Designing a nanobody against the Doc toxin

Our target is Doc, the death on curing protein from Luteococcus, a toxin of the kind found in bacterial toxin-antitoxin systems. The site is mostly helical, with one prominent loop, and it mixes hydrophobic side chains with charged and polar ones.

Here is the target sequence, which may be just one domain of the protein: MSIVLDASMALAWCLDGSWDDGIAAVLRETAEDGALVTPLWHLEVCNAFLMAERRGRITRSQATQALAKLDGLPLEQLELDPDPSDLMQLARSHGLTAYDASYVWAASVTGCPLATRDERVRAAAVAEGIALLG

And here is the starting nanobody: QVQLVESGGGLVQAGDSLRLSCAASGRTPIIIYMGWFRQAPGKERERVASIEVWSFSTDYADSVKGRFTISRDNAKRTLYLQMNTLKPEDTAVYYCAAKDINGNPYWGQGTQVTVSS

The two are predicted to dock like this:
């Protein structure tokens, strides 16, 4: 278990038609050593694929295939619960939602790099001294 | 190791359609690109069509746009090339190719497509 993976990275794999080296590197690392996700990760990914399908960006078949590919990756859902007070302080410090702060918190307590394409989450990770991958 | 086996080639007349298949087998590194290449006698191998496996983004050589369609069935691990409105200049050996996440290429043995006028 070597990285904390947020939903934005999975969306980059499945919805971005042009990968940079960072997107490819995260997929390679995930496949080789696995990745950690929060309990909300699957809901975020499912919602994003449903929205993409409704807007005509992907077909129903493509959404089904994308989910199947993600299911084939060695992902582990974190069993850790943040202290709500600590999570709120982290979110306030960086202007994040509680959900986005949970990824930063997870990377902090596990000591793992954070893989994200969300600019606000990346900025928070840098400020917290958390290594970024991707 | 990934092994790629093409099928579906043959002799057809101009204007006909043909569907090529490429079955992938073996232990798989993560594949990020797959494509079809072709080589006519005396010419360099050229890219015909490619697909980014994860995002489904496709790209086509200008000479086949609107006539050829690449697709992939993830569950069957099979790449397809639907070739419509075939022309004699489409005559070539068609190769299936893949590239894994580490940049390693894989090639099939090729299948002959011959389009007579």
């Amino acid at each position: 278990m070597s990285i904390v993976l947020d939903a934005s990275m999975a969306l980059a794999w499945c919805l971005d038609g042009s990968w940079d080296d960072g997107i490819a590197a995260v997929l390679r690392e995930t496949a080789e050593d696995g990745a950690l996700v929060t309990p909300l990760w699957h809901l975020e990914v499912c919602n994003a694929f449903l929205m993409a399908e409704r807007r005509g960006r992907i077909t129903r078949s493509q959404a089904t295939q994308a989910l199947a590919k993600l299911d084939g990756l060695p992902l582990e859902q974190l069993e850790l619960d943040p202290d709500p007070s600590d999570l709120m302080q982290l979110a306030r410090s960086h202007g994040l939602t509680a959900y986005d702060a949970s990824y930063v918190w997870a990377a902090s307590v596990t000591g793992c790099p954070l893989a994200t394409r969300d600019e606000r989450v990346r900025a928070a990770a840098v400020a917290e001294g958390i290594a970024l991958l991707g | 190791q990934v092994q790629l086996v093409e099928s579906g080639g043959g002799l057809v007349q101009a204007g006909d359609s043909l569907r090529l298949s490429c079955a992938a087998s073996g232990r798989t590194p993560i594949i990020i690109y797959m494509g079809w290449f072709r080589q006519a006698p005396g010419k360099e191998r050229e890219r015909v069509a490619s697909i980014e496996v994860w995002s489904f983004s496709t790209d086509y050589a200008d000479s086949v746009k609107g006539r050829f369609t690449i697709s992939r069935d993830n569950a069957k691990r099979t790449l397809y090339l639907q070739m419509n409105t075939l022309k004699p200049e489409d005559t070539a050996v068609y190769y299936c190719a893949a590239k894994d996440i580490n940049g390693n290429p894989y090639w099939g043995q090729g299948t002959q497509v011959t389009v007579s006028s």

Residues are numbered sequentially along each chain, not by an antibody scheme. Every structure and every change in binding here comes from computation, with nothing measured in the lab. Each candidate is built from the best design so far, and all substitutions are in the binder.

We begin with Ser55 to Asn and Ser57 to Thr in CDR2, plus Asn102 to Ser in CDR3. Ser55 hydrogen-bonds to the backbone of target Asp16, Ser57 rests on target Gly17, and Asn102 grazes target Arg28 and Glu32. This set is predicted to strengthen the interaction, so we carry it forward. Asn55 keeps the hydrogen bond and adds packing against target Cys14 and Asp16, while the other two make only light contact. The longer amide may fit this loop more closely, though we cannot separate the three effects.

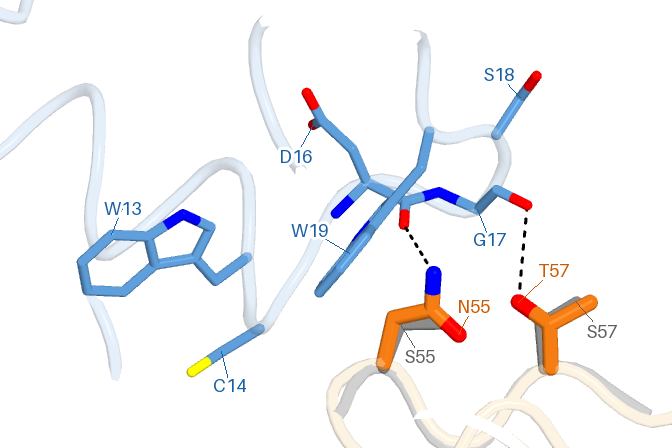
Ser55 to Asn and Ser57 to Thr near target Cys14, Asp16 and Gly17, with old side chains gray, new ones orange and target residues blue. These views use one predicted model apiece and draw its polar contacts as dashes; some don't hold up in repeat predictions, and the text doesn't count them.

Next come Val53 to Tyr, Trp54 to Thr and Phe56 to His, all in CDR2. Val53 contacts target Lys69, and Phe56 lies against target Gln62 and Gln65. Trp54 nestles among the target's Trp13, Cys14, Trp19, Leu27, Lys69 and Leu73. Predicted binding falls sharply, and the nanobody cannot be placed reliably. A small threonine would plausibly leave much of that hydrophobic pocket empty.

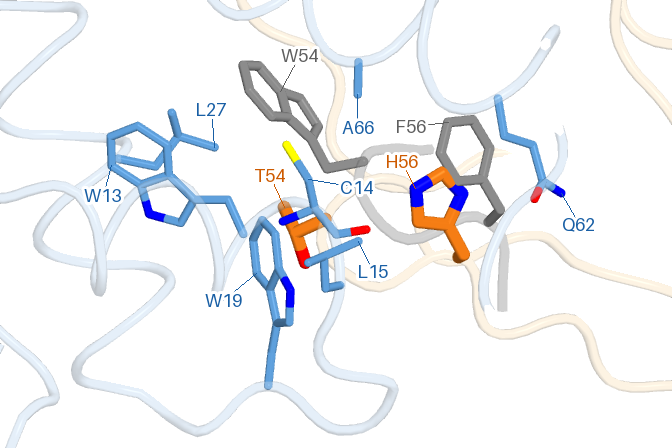
Trp54 to Thr and Phe56 to His, overlaid on the earlier pose, with target Trp13, Trp19, Leu27 and Gln62.

Now take Glu52 to Asn, Phe56 to Leu and Ile101 to Ala. Glu52, in CDR2, has no steady partner, and Phe56 lies on the two glutamines. Ile101, in CDR3, packs against target Leu27 and Arg28 and makes a backbone hydrogen bond to the latter. Expected affinity improves, and we keep all three. Asn52 reaches target Trp19, Leu56 stays on Gln62, and Ala101 retains the packing without the hydrogen bond. Elsewhere, binder Ile30, Ile32 and Thr57 gain contact with target Leu73, Leu27 and Gly17, respectively. Perhaps smaller side chains let the whole nanobody settle closer.

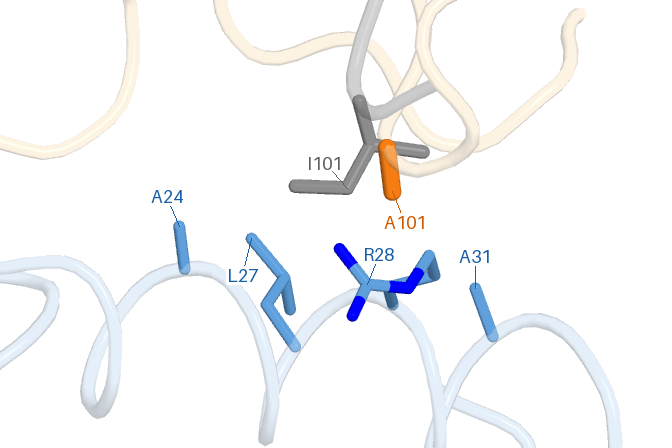
Ile101 to Ala beside target Leu27 and Arg28.

The next candidate pairs Asn52 to Glu with Asn55 to Arg. These asparagines contact target Trp19 and the Asp16 backbone. The variant is modelled as a far weaker binder, with no dependable pose. Glutamate at 52 was compatible with a pose earlier, so suspicion falls on the arginine, which may be too long to tuck against the target loop.

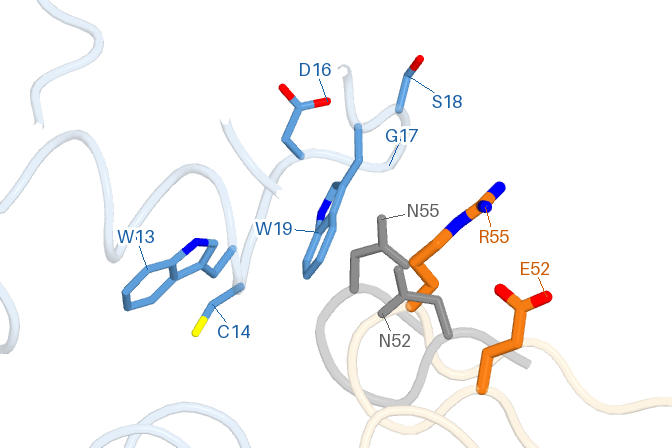
Asn55 to Arg and Asn52 to Glu near target Asp16, Gly17 and Trp19.

Consider Asn52 to Arg, Trp54 to Leu and Ser102 to Gln. Asn52 touches target Trp19, Trp54 fills its pocket, and Ser102 by now hydrogen-bonds to target Glu32. In the prediction, this set badly underperforms the best design so far, and its placement is uncertain. Leucine is hydrophobic but probably cannot cover the same surface as an indole ring, although the other substitutions may share the blame.

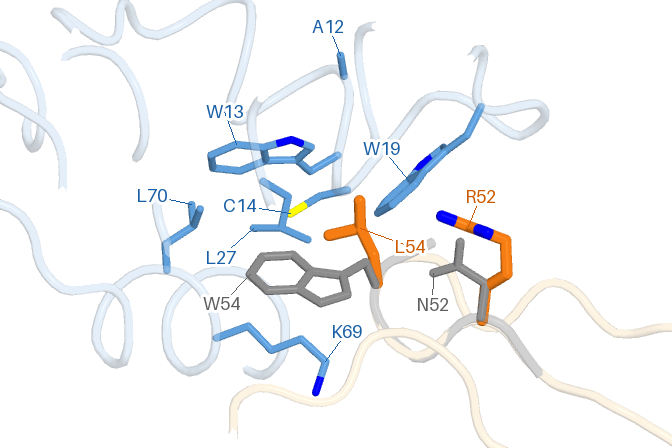
Trp54 to Leu and Asn52 to Arg, overlaid on the earlier pose, with target Trp13, Trp19 and Leu27.

We turn to Ile30 to Val, Val53 to Thr and Gly103 to Asp. Ile30, in CDR1, sits on target Leu27, Ala31 and Leu73. Val53 packs on target Lys69 and bonds to it through the backbone, while Gly103, in CDR3, has no regular partner. With these in place, the target is predicted to be engaged better, and this becomes the best design so far. Val30 keeps the same neighbors, and Asp103 still makes no steady contact. Thr53 hydrogen-bonds to Lys69, binder Ile31 gains a backbone bond to that lysine, and Asn52 loosens from Trp19. Threonine offers valine's shape with a hydroxyl, which likely suits the lysine.

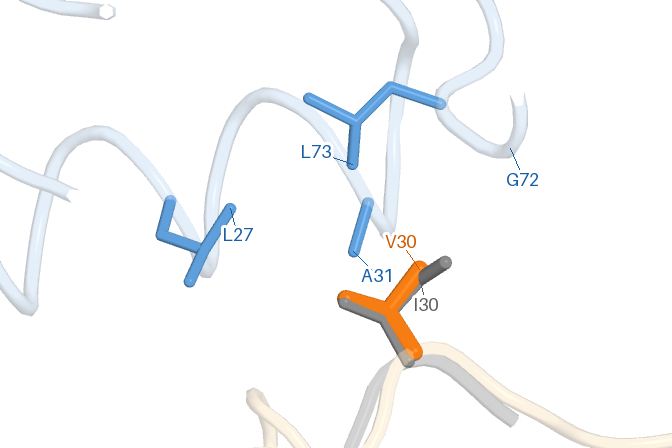
Ile30 to Val among target Leu27, Ala31 and Leu73.

Then we have Asn52 to His, Thr53 to Val and Pro105 to Leu. Asn52 only brushes target Trp19, Thr53 bonds to target Lys69, and Pro105 has no lasting target contact. The combination is predicted to weaken the interaction greatly, leaving no trustworthy pose. Valine gives up the hydroxyl, but earlier designs docked with it, so that alone seems an incomplete explanation.

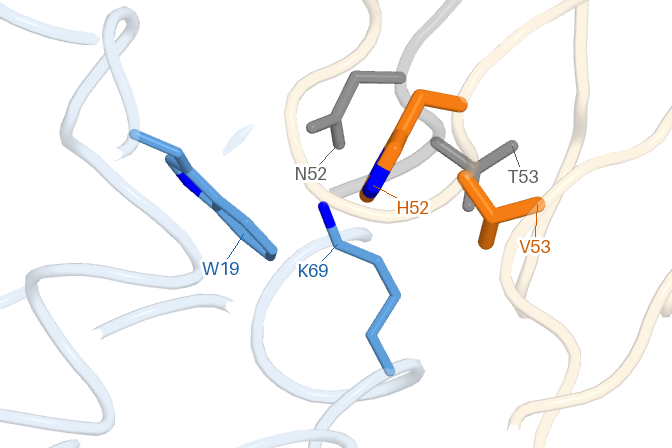
Thr53 to Val and Asn52 to His with target Lys69 and Trp19.

What about Thr53 to Leu with Ala101 to Glu? The threonine holds target Lys69, and the alanine lies against target Leu27 and Arg28. Computed binding drops steeply. Leu53 scarcely reaches the lysine, binder Ile31 loses its bond there, and binder Val30 leaves target Leu73. Glu101 packs on target Arg28 and Ala31 but comes close to target Glu32. Lost hydrogen bonds and repulsion between like charges could both contribute.

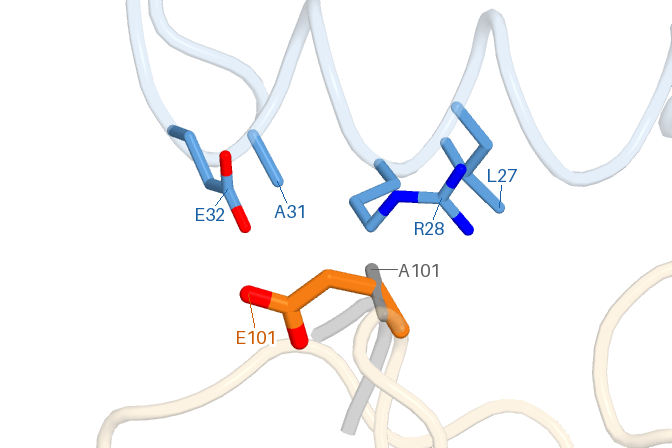
Ala101 to Glu near target Arg28, Ala31 and Glu32.

Another candidate combines Thr53 to Glu, Ala101 to Asn and Ser102 to Asn. The original residues contact the target at Lys69, at Leu27 and Arg28, and at Glu32, respectively. Expected affinity is much worse. Glu53 does form a salt bridge with Lys69, and Asn101 makes a backbone bond to Arg28. But position 101 no longer packs on Leu27, and Asn102 lacks the bond to Glu32. The binder's Val30 again loses Leu73, and its Ile31 loses Lys69. An attractive charge pair apparently cannot make up for the fit lost around it.

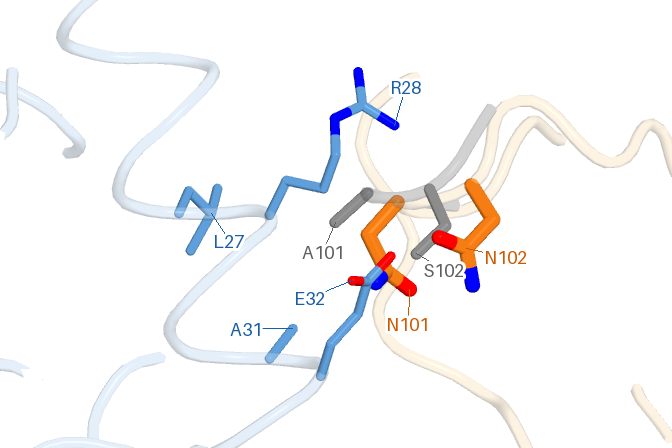
Ala101 to Asn and Ser102 to Asn beside target Leu27, Arg28 and Glu32.

Back in CDR2, we try Asn52 to Lys, Thr53 to Val and Asn55 to Ser. These positions meet target Trp19 lightly, and Lys69 and Asp16 through hydrogen bonds. This variant is modelled as a much weaker binder and has no convincing placement. Valine and serine were both in the starting design, so the lysine is a natural suspect, though reversing two earlier substitutions could also matter.

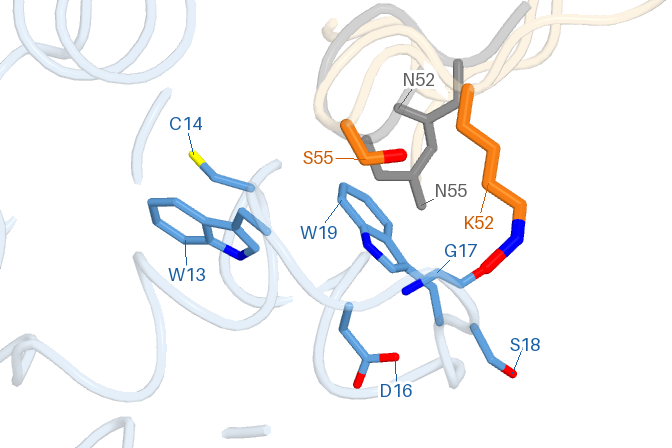
Asn55 to Ser and Asn52 to Lys near target Asp16 and Trp19.

Now look at Thr53 to Ile, Asn55 to His and Ala101 to Pro. The first two hydrogen-bond to target Lys69 and Asp16, and the alanine touches target Leu27 and Arg28. The prediction puts this set far behind the best design so far, without a settled pose. Isoleucine has no hydroxyl, histidine is bulkier and proline constrains the backbone, so any of them might disturb the fit.

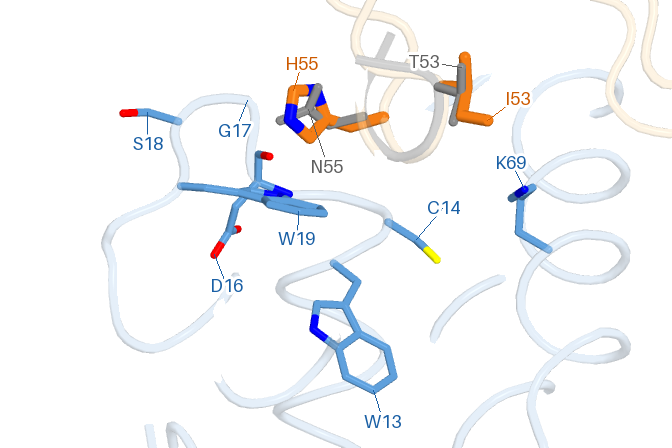
Asn55 to His and Thr53 to Ile with target Asp16 and Lys69.

Next are Val30 to Ser, Thr53 to Leu and Ser102 to Ala. Val30 covers target Leu27, Ala31 and Leu73, while the two hydroxyl groups bond to target Lys69 and Glu32. With these substitutions, modelled engagement is far worse. Ser30 merely skims Ala31, Leu53 and Ala102 hardly meet their partners, and binder Ile31 loses its bond to Lys69. The chemistry looks backwards, with a polar group facing a hydrophobic patch and nonpolar groups facing charges.

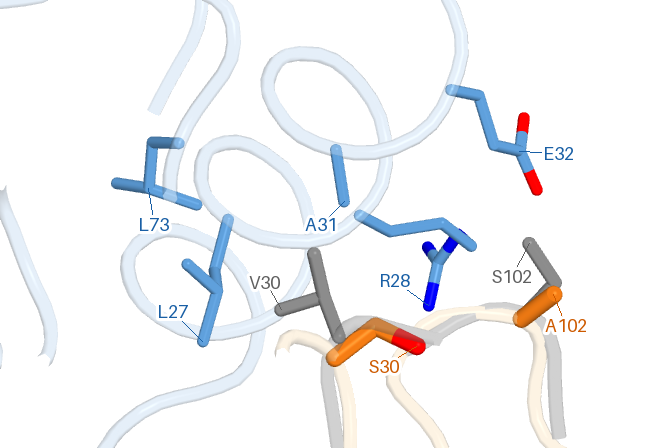
Val30 to Ser and Ser102 to Ala with target Leu27, Ala31, Glu32 and Leu73.

In CDR1, we take Ile31 to Leu and Ile32 to Val. Ile31 bonds through the backbone to target Lys69, and Ile32 leans on target Trp19 and Leu27. The pair is predicted to strengthen the interaction, and we carry it forward. Leu31 preserves the bond, while Val32 keeps Trp19 and gives up Leu27. These contacts do not explain the gain.

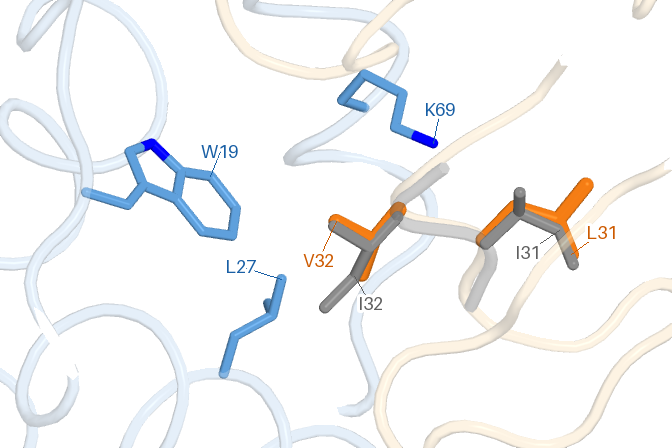
Ile32 to Val and Ile31 to Leu near target Trp19, Leu27 and Lys69.

From there we make Leu31 to Gln, Asn52 to Val and Leu56 to His. Leu31 has its backbone bond to target Lys69, Asn52 grazes target Trp19, and Leu56 now rests on target Gln65. Predicted binding decreases heavily, and no reliable pose emerges. Two leucines become polar at once, which may cost packing, but we cannot single out a cause.

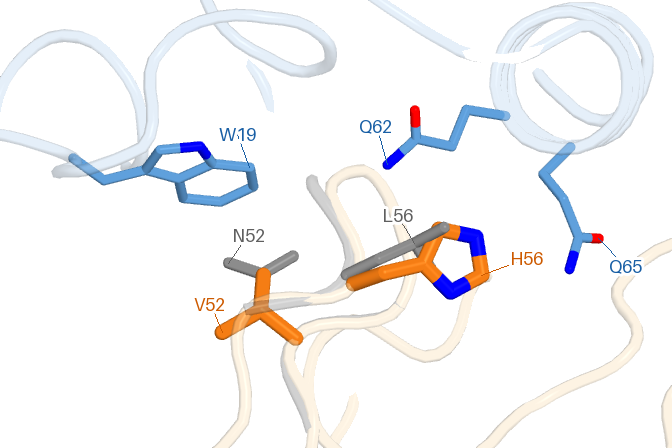
Leu56 to His and Asn52 to Val, overlaid on the earlier pose, with target Trp19, Gln62 and Gln65.

Then come Asn52 to Phe, Trp54 to Tyr and Asn55 to Glu. The asparagines sit by target Trp19 and Asp16, and the tryptophan's pocket now includes target Leu70. Expected affinity worsens greatly, with the binder's position left unresolved. Tyrosine may underfill the pocket, and glutamate would bring a negative charge toward Asp16.

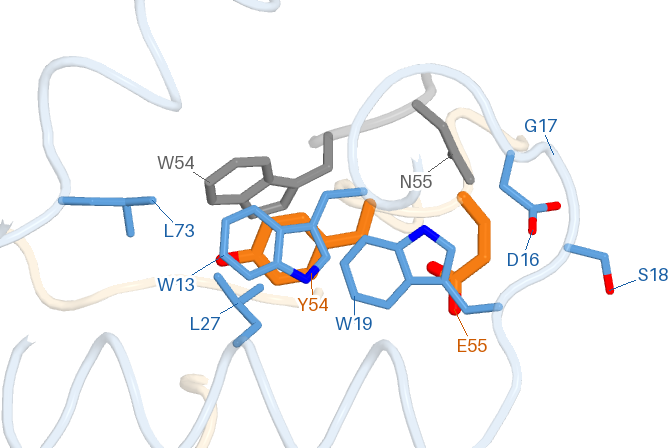
Trp54 to Tyr and Asn55 to Glu, overlaid on the earlier pose, with target Trp13, Asp16 and Trp19.

So the best design overall is the one completed by Ile31 to Leu and Ile32 to Val. It also carries Val30, Asn52, Thr53, Asn55, Leu56, Thr57, Ala101, Ser102 and Asp103. It is predicted to bind far better than the start, with moderate confidence in the modelled interface.

Here is its sequence: QVQLVESGGGLVQAGDSLRLSCAASGRTPVLVYMGWFRQAPGKERERVASINTWNLTTDYADSVKGRFTISRDNAKRTLYLQMNTLKPEDTAVYYCAAKDASDNPYWGQGTQVTVSS

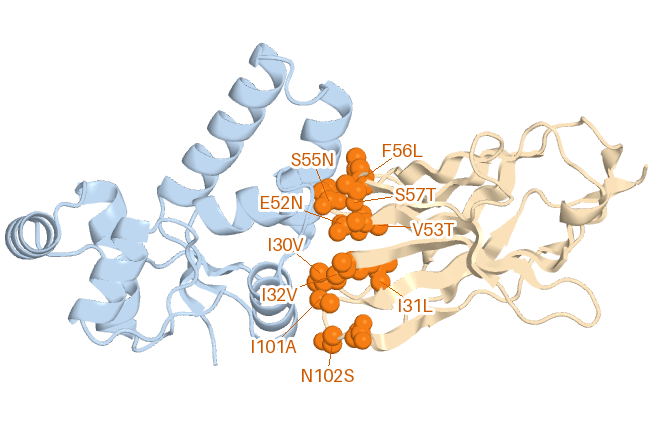
The final complex, with the target pale blue, the binder pale orange and side chains that differ from the start as orange spheres.

What does this target want? The predictions favor a tryptophan at binder position 54, filling the pocket formed by target Trp13, Cys14, Trp19, Leu27, Lys69, Leu70 and Leu73. Around it they favor modest hydrophobic side chains: Val30 on target Leu27, Ala31 and Leu73, Val32 on target Trp19, Leu56 on target Gln65, and Ala101 on target Leu27. They also favor compact, neutral hydrogen bonders: Thr53 for target Lys69, Asn55 for the target's Asp16 backbone, and Ser102 for target Glu32. Backbone hydrogen bonds complete the interface, linking binder Leu31 to target Lys69, and framework Arg72 and Asn74 to target Gln65.

Substitutions always came in groups, so these preferences are inferences. With that caution, the predictions argue against replacing Trp54 or Asn52, putting bulky or charged side chains at 53 or 55, making position 30 polar, or placing an acidic residue at 101 near the target's Glu32.